Side-chain changes in a nanobody against a DUF1488 protein

The target was a DUF1488 domain-containing protein from Pseudomonadota, and the sequence used may represent a single domain of it.

Target sequence: MNTYRYTFAAACPGNGEQIIYSLELQNADMVRVEHIKTACALHREGFQEHIAQDLHSRFGGRLTLRAMHHGVEIETVLGAIQP

Starting nanobody (VHH): QVQLQESGGGLVMTGGSLRLSCAVSGRTDDVFLLAWFRQAPGKEREFVSGMYWRTGNTYSADSVKDRFTISRDKTKNTVYLQMNSLKPEDTAVYYCAAQDILKTTYRYSADYYTYWGQGTQVTVSS

Co-folded model of the target and the binder:
């Protein structure tokens, strides 16, 4: 089982500001790091919940996406690893 | 890099059932979506049923969602389409197709599926 951590930026659709996302992906299956980087880059703009849902749909496992939105930190958690 | 091979097509009576199989081989890490499309004579290829490769979540066309079920055997890298209550209008060549993990998500458009099988004929007689 690996934990993958990656940081990327995407614009907020509401006001155009760049938001810095911290991704944590935990998966029993191997995930290629090139796929993580490229899939995150597909999200030039988007809401956090939609970005998280898309990334989880691609990789499975447990996904945590965290970012600060105008002073409010949002953590989105999708999926589970427990047998 | 991803190879898809369909099997299980054939002739069946109205009201009958068939199970199609799609064997997935090669660089299966590149697969994002796995779906069945069909093409009847004189018609364009249409989406039938699909699934997210890694999560197993499924999605189906409204016209078949109460009769067809997509499933996967992860140990064999094989995807199934269970077709029940078959009708003559289900007669078509059925194709297995896969979308590459680096593509933007488009579930229903054949144009966004990168890898295709050769097809298997399903014929539903009266």
């Amino acid at each position: 089982m690996n934990t993958y951590r990656y940081t990327f930026a995407a614009a907020c659709p509401g006001n155009g500001e760049q938001i810095i996302y911290s991704l944590e992906l935990q998966n029993a299956d191997m995930v290629r790091v090139e796929h993580i980087k490229t899939a995150c880059a597909l999200h030039r703009e988007g809401f956090q919940e939609h970005i998280a849902q898309d990334l989880h749909s691609r990789f499975g496992g447990r996904l945590t996406l965290r970012a600060m939105h105008h002073g409010v930190e949002i953590e989105t958690v999708l999926g589970a690893i427990q047998p | 890099q991803v190879q898809l091979q369909e099997s299980g097509g054939g002739l069946v009576m109205t009201g009958g059932s068939l199970r199609l199989s799609c064997a997935v081989s090669g660089r299966t890490d590149d697969v994002f979506l796995l779906a069945w499309f069909r093409q009847a004579p004189g018609k364009e290829r249409e989406f039938v049923s699909g699934m997210y490769w890694r999560t197993g979540n499924t999605y189906s066309a409204d016209s078949v969602k109460d009769r067809f079920t997509i499933s996967r055997d992860k140990t064999k890298n094989t995807v199934y389409l269970q077709m029940n209550s078959l009708k003559p209008e289900d007669t078509a060549v059925y194709y297995c197709a896969a979308q590459d993990i680096l593509k933007t998500t488009y579930r229903y458009s054949a144009d966004y599926y990168t890898y295709w099988g050769q097809g298997t004929q399903v014929t539903v007689s009266s």

The site comprised two helical stretches of the target, one including His35, Thr38 and Leu42 and the other running from Asp54 to Phe59, along with neighbouring residues such as Met30 and Arg32 in a loop. Numbering is sequential along each chain and follows no antibody scheme. All structures and binding outcomes described here were computed, not measured. Each step changed the nanobody and was compared with the parent sequence, meaning the best design up to that point.

Step 1. D29E and Y112G were made together. Asp29 in CDR1 had rested against target Arg32, while Tyr112 in CDR3 had no stable target contact. Predicted affinity rose, and both changes were carried forward. Glu29 kept the contact and added a salt bridge to Arg32, probably because its extra methylene brought the carboxylate within reach. Gly112 made no lasting contact, but its contribution could not be separated.

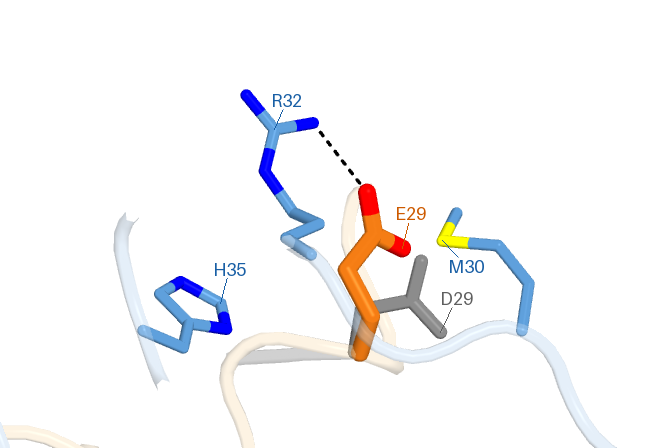
D29E beside target Met30, Arg32 and His35, with the old side chain gray, the new one orange and target residues blue. Each close-up shows one of several predicted models, with close polar atoms joined by dashes; some don't hold up in repeat predictions, and the text doesn't count them.

Step 2. I101P replaced a CDR3 isoleucine that lay against target His35, Arg58 and Phe59 and hydrogen-bonded to Arg58 through its backbone. Predicted affinity fell sharply, and the change was discarded. No reliable binding arrangement emerged. Proline lacks an amide hydrogen and restricts the backbone, so it may have disturbed both the loop's shape and its nonpolar fit.

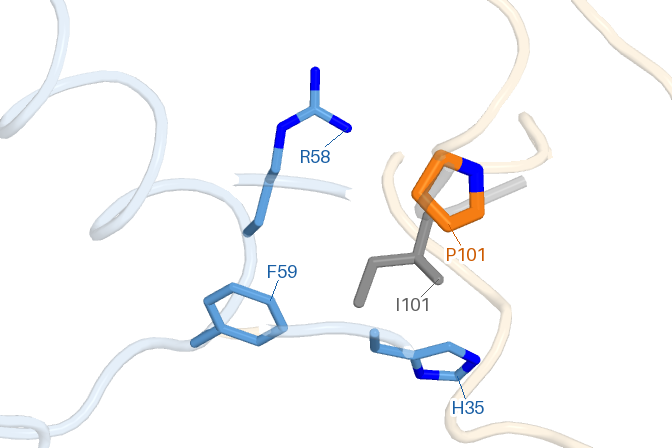
I101P laid onto the earlier design's pose, with target His35, Arg58 and Phe59.

Step 3. F32L was paired with I101W. Phe32 in CDR1 had covered target Ser57 and Arg58, and Ile101 had met His35, Arg58 and Phe59. A large fall in predicted affinity followed, and neither change was kept. The nanobody could not be placed with confidence. Leucine removed a flat ring and tryptophan added considerable bulk, either of which could have spoiled the fit around target Arg58.

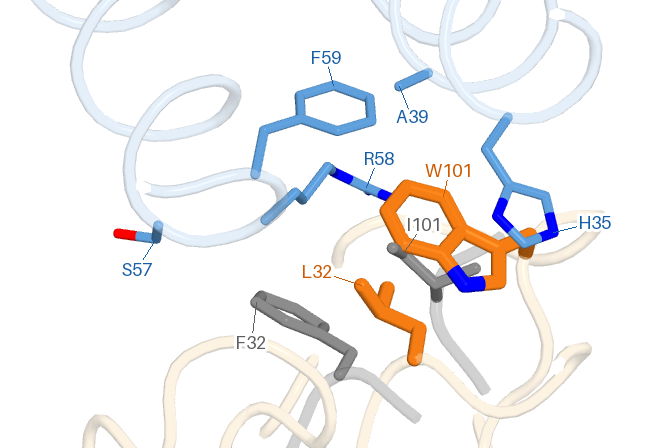
I101W and F32L with target His35, Ala39, Ser57, Arg58 and Phe59.

Step 4. Y52L and L102F altered CDR2 Tyr52, which touched target Ser57, and CDR3 Leu102, which touched target His35 and Thr38. Predicted affinity fell, so the parent sequence stood. Both replacements kept those partners, but a hydrogen bond that the parent sequence made from nanobody Thr105 to target Asp54 disappeared. A small shift of CDR3 was a possible cause, attributable to neither change alone.

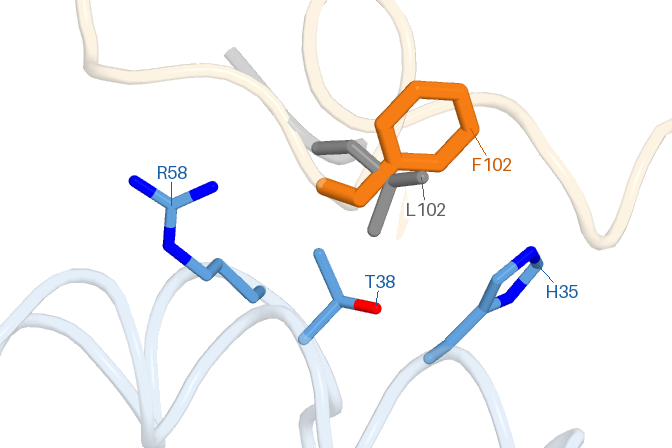
L102F with target His35, Thr38 and Arg58.

Step 5. Y52K put lysine in place of the tyrosine next to target Ser57. The variant had lower predicted affinity and was set aside. Lys52 still reached Ser57, but hydrogen bonds from nanobody Asp30 to target His35 and from nanobody Thr105 to target Asp54 were lost. The rigid ring may have steadied the wider interface in a way that a flexible, charged chain could not.

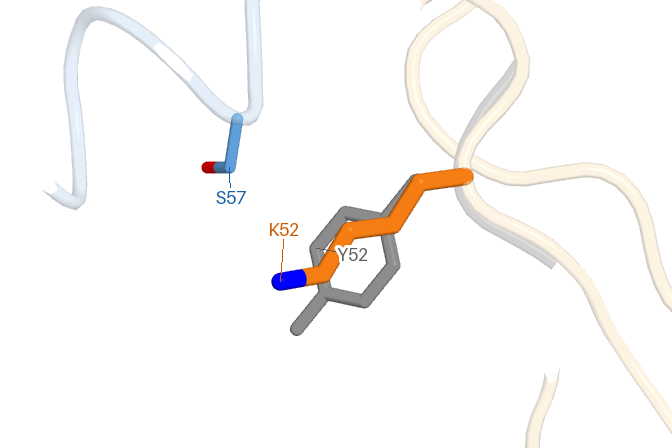
Y52K with target Ser57.

Step 6. Y106E changed a CDR3 tyrosine that had no persistent contact with the target. Predicted affinity rose, and Glu106 entered the parent sequence. The glutamate also stayed clear of the target, so the contacts did not explain the gain. An effect on loop conformation or overall charge was conceivable.

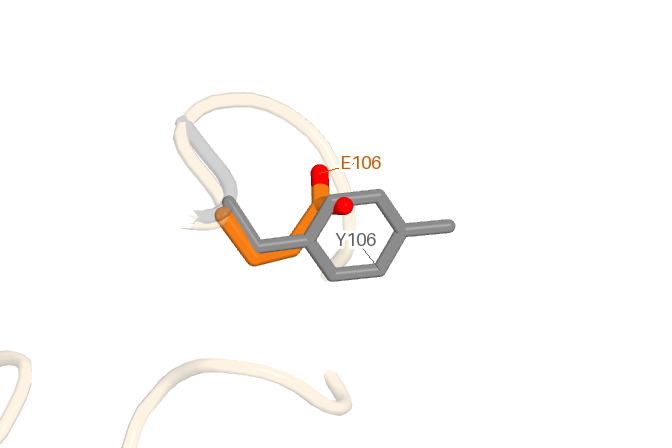
Y106E, with no target residue close enough to be drawn.

Step 7. L102W and T104P were combined in CDR3. Leu102 had lain against target His35 and Thr38, whereas Thr104 only grazed target Leu42 and Arg58. The pair raised predicted affinity and was adopted. Trp102 met His35 but no longer Thr38, and Pro104 settled against Leu42. The indole may have offered the histidine a broader face, while proline may have stiffened the loop and supplied a nonpolar partner for the leucine. Their separate effects were not resolved.

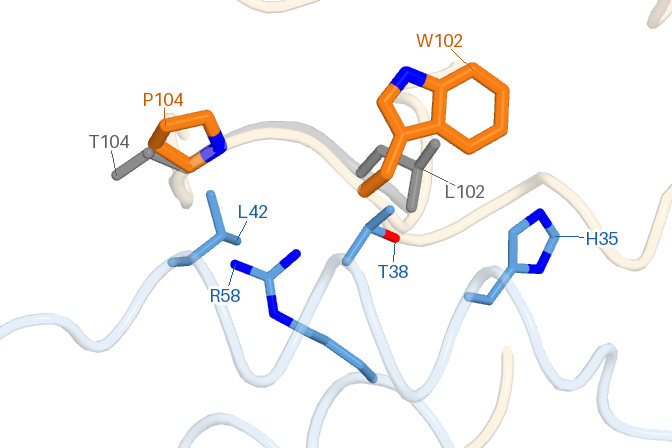
L102W and T104P with target His35, Thr38, Leu42 and Arg58.

Step 8. Y52G removed the side chain that leaned on target Ser57. Predicted affinity fell, and tyrosine was retained. Gly52 had no steady partner on the target, and nanobody Arg54 lost its contact with target Arg58. As in step 5, the effect spread beyond the changed position, suggesting that the ring supported other contacts.

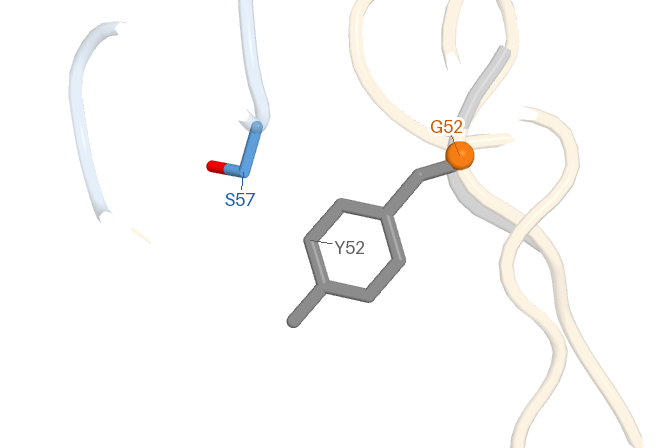
Y52G with target Ser57.

Step 9. R27K and T55S were introduced together. Arg27 in CDR1 had sat near the like charge of target Arg32, and Thr55 in CDR2 had touched target His56 and Ser57. Predicted affinity dropped steeply, leaving the parent sequence unchanged. Lys27 preserved the pairing of positive charges, Ser55 held no stable contact, and nanobody Glu29 came away from target Met30. Loss of the threonine methyl group was a plausible cause, although it was not tested alone.

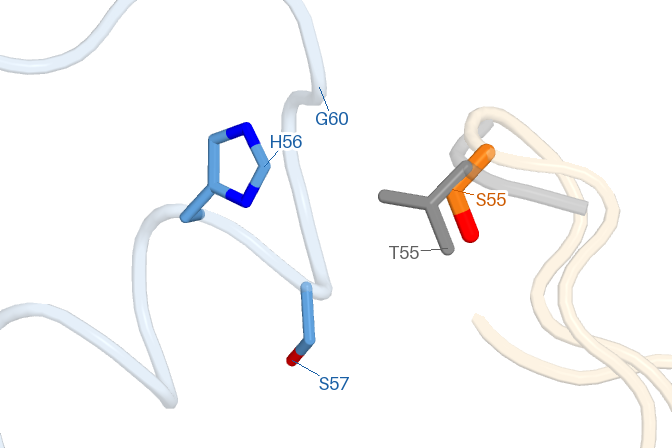
T55S with target His56, Ser57 and Gly60.

Step 10. F32W and Y52K replaced two aromatic residues adjoining target Ser57, of which Phe32 also met target Arg58. The result was a large fall in predicted affinity, and both were rejected. Trp32 kept both partners and Lys52 gained a hydrogen bond to Ser57, yet nanobody Arg54 parted from target Arg58. Y52K alone had cost less in an earlier parent sequence, which hinted that the larger ring added to the loss.

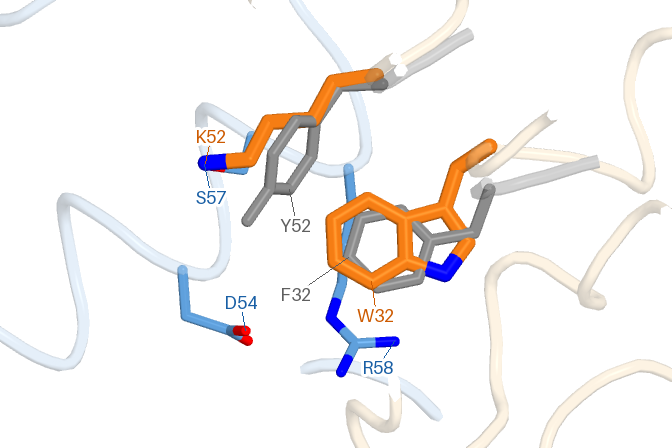
F32W and Y52K with target Asp54, Ser57 and Arg58.

Step 11. Y52Q and T55E changed two CDR2 residues, the tyrosine against target Ser57 and the threonine against target His56 and Ser57. Predicted affinity fell, and the pair was dropped. The replacements retained these contacts, and Glu55 also reached target Gly60, but nanobody Arg54 again separated from target Arg58. That separation had accompanied Y52G, so removal of the ring may have been responsible.

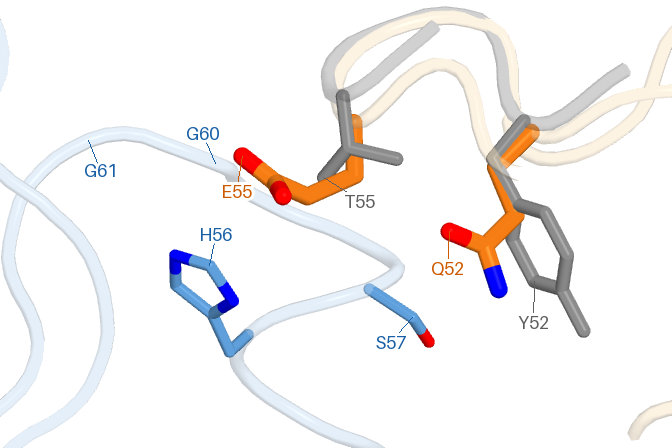
T55E and Y52Q with target His56, Ser57, Gly60 and Gly61.

Step 12. I101T substituted threonine for the isoleucine set among target His35, Arg58 and Phe59. Predicted affinity fell by a wide margin, and Ile101 stayed. Modelling gave no dependable pose. Threonine is branched like isoleucine but smaller and polar, so branching alone appeared insufficient. Together with steps 2 and 3, this pointed to a need for a nonpolar side chain of closely matched size and shape.

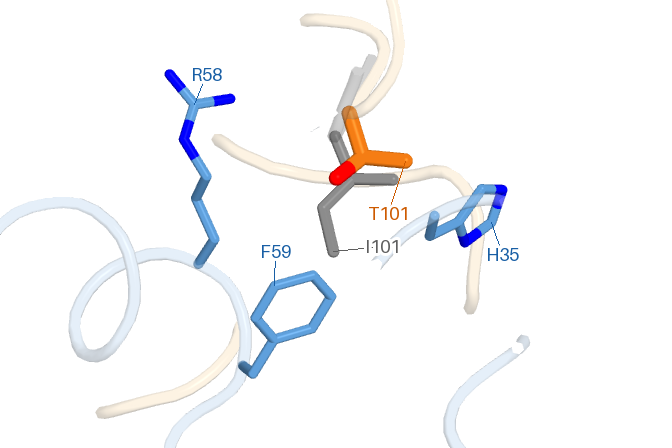
I101T laid onto the earlier design's pose, with target His35, Arg58 and Phe59.

Step 13. F32D and Y52L exchanged the ring over target Ser57 and Arg58 and the ring beside Ser57. The variant showed a large fall in predicted affinity and was not pursued. Its position on the target was uncertain. Aspartate might in principle have paired with Arg58, but any such attraction apparently failed to offset the loss of two aromatic surfaces.

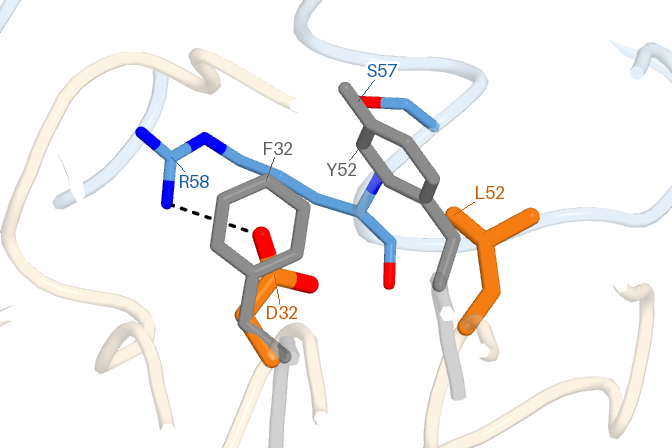
F32D and Y52L with target Ser57 and Arg58.

Step 14. R54V shortened a CDR2 arginine that hydrogen-bonded to the backbone of target Met30 and lay along target Arg58 and Phe59. Predicted affinity fell, so the arginine remained. Of these partners, Val54 kept only Arg58. Nanobody Glu29 also lost target Met30, and nanobody Thr55 lost target His56. Valine probably lacked both the reach and the hydrogen-bond donors needed to link the target's helix and loop.

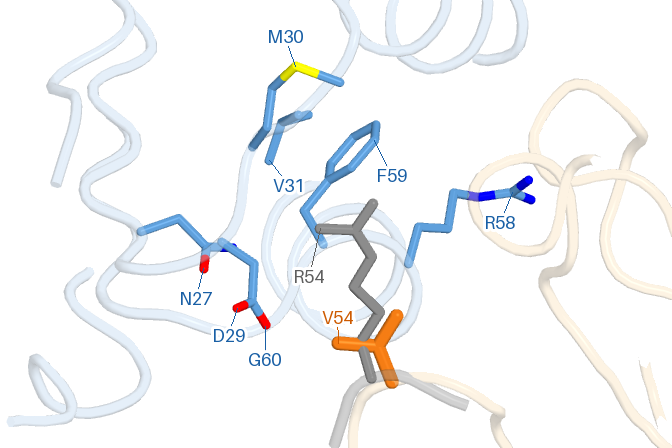
R54V with target Asn27, Asp29, Met30, Val31, Arg58, Phe59 and Gly60.

Step 15. F32W was combined with Q99K. Phe32 had rested on target Ser57 and Arg58, while Gln99 in CDR3 had no regular target contact. Predicted affinity fell markedly, and neither change was carried forward. Trp32 stayed against Arg58 and hydrogen-bonded to Ser57, including its backbone, while Lys99 found no steady partner. Nanobody Arg54 gained a hydrogen bond to the target Phe59 backbone but left Arg58. In CDR1, Glu29 no longer lay against target Arg32, and Asp30 lost its bond to target His35. The bulkier ring may have displaced CDR1, though an effect of the added charge was not excluded.

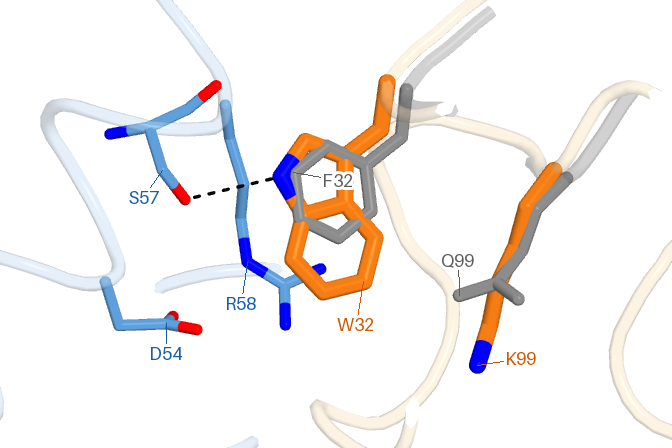
F32W and Q99K with target Asp54, Ser57 and Arg58.

Step 16. R54Y placed a tyrosine where arginine had spanned target Met30, Arg58 and Phe59. There was a steep fall in predicted affinity, and the change was discarded. Tyr54 touched only Phe59. Despite its size and hydroxyl group, the rigid side chain seemed unable to follow the arginine's path to the Met30 backbone.

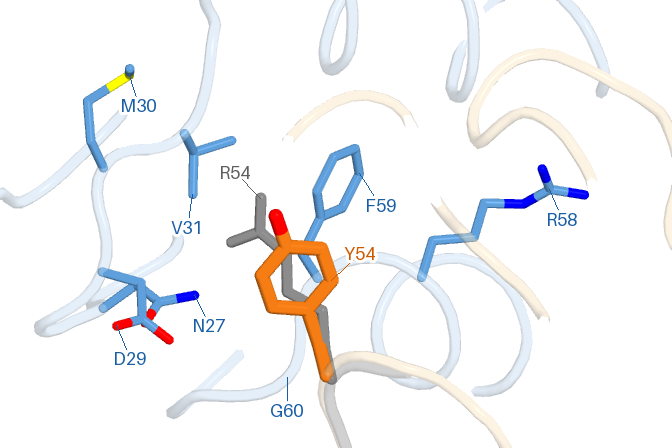
R54Y with target Asn27, Asp29, Met30, Val31, Arg58, Phe59 and Gly60.

Step 17. F32I replaced the ring on target Ser57 and Arg58 with a branched aliphatic group. Predicted affinity fell substantially, and Phe32 was kept. Ile32 held Arg58 but not Ser57. Nanobody Glu29 no longer rested on target Met30 or Arg32, and nanobody Asp30 lost its bond to target His35. New contacts from nanobody Arg54 to the target Phe59 backbone and from nanobody Trp102 to target Glu34 did not compensate. This single change suggested that the phenyl ring's shape helped to position CDR1.

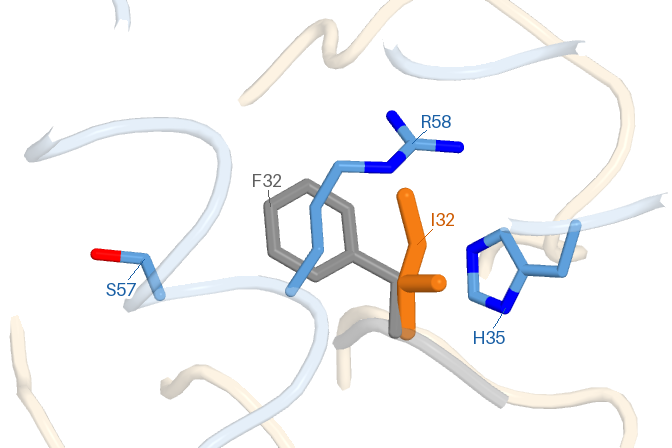
F32I with target His35, Ser57 and Arg58.

Step 18. R54N introduced a short amide in place of the arginine that contacted target Met30, Arg58 and Phe59. The fall in predicted affinity was large, and the parent sequence was retained. Asn54 hydrogen-bonded to the target Arg58 backbone but reproduced none of the original interactions, and nanobody Glu29 lost target Met30. Valine, tyrosine and asparagine all missed the Met30 backbone, which suggested that this bond mattered, although it did not explain why valine cost least.

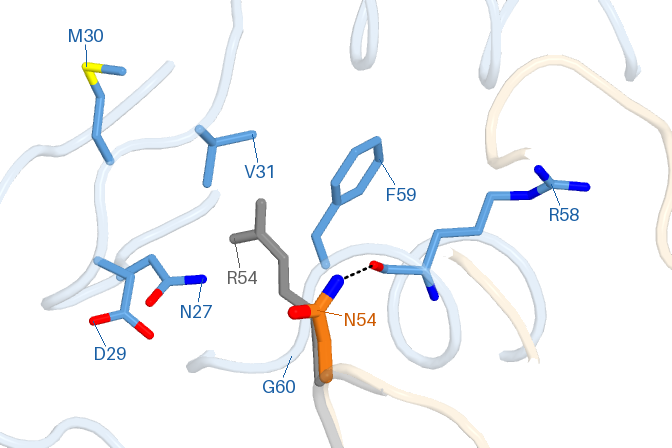
R54N with target Asn27, Asp29, Met30, Val31, Arg58, Phe59 and Gly60.

The best design overall came from step 7 and carried D29E, L102W, T104P, Y106E and Y112G. Its predicted affinity was far above that of the starting nanobody, and its interface was modelled with confidence.

Final sequence: QVQLQESGGGLVMTGGSLRLSCAVSGRTEDVFLLAWFRQAPGKEREFVSGMYWRTGNTYSADSVKDRFTISRDKTKNTVYLQMNSLKPEDTAVYYCAAQDIWKPTERYSADGYTYWGQGTQVTVSS

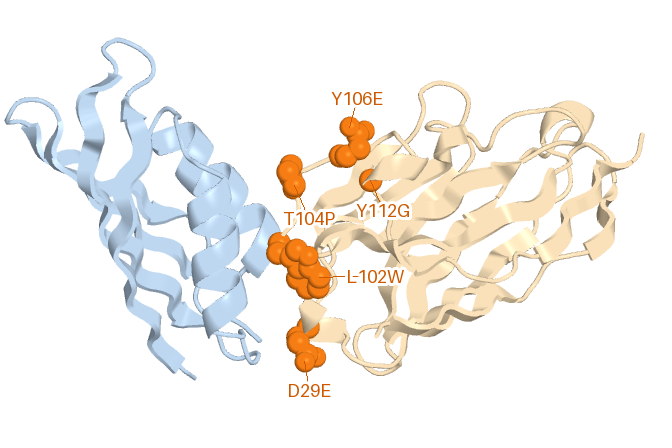
The whole final complex, with the target pale blue, the nanobody pale orange and side chains that differ from the start as orange spheres.

The predictions favored a close fit around target Ser57, Arg58 and Phe59. On the nanobody, this meant a medium-sized nonpolar Ile101, a phenyl ring at position 32, an aromatic Tyr52, and a long, hydrogen-bond-donating Arg54 that reached the target Met30 backbone. Target Arg58 was also held by hydrogen bonds from nanobody Thr105 and the backbones of Ile101 and Lys103. Around this core, the favored design set Glu29 against target Arg32, Asp30 and Trp102 against target His35, Pro104 against target Leu42 and Thr55 against target His56 and Ser57, although support for these choices came from paired changes or contacts alone. Glutamate at position 106 was favored without a direct contact.

The predictions argued against proline or a small polar residue at nanobody position 101, loss of the ring at 32 or 52, and shorter or aromatic residues at 54. Tryptophan at 32 or 101 and serine at 55 were also disfavored, though only in combination with other changes. New hydrogen bonds did not rescue predicted affinity when established contacts were lost.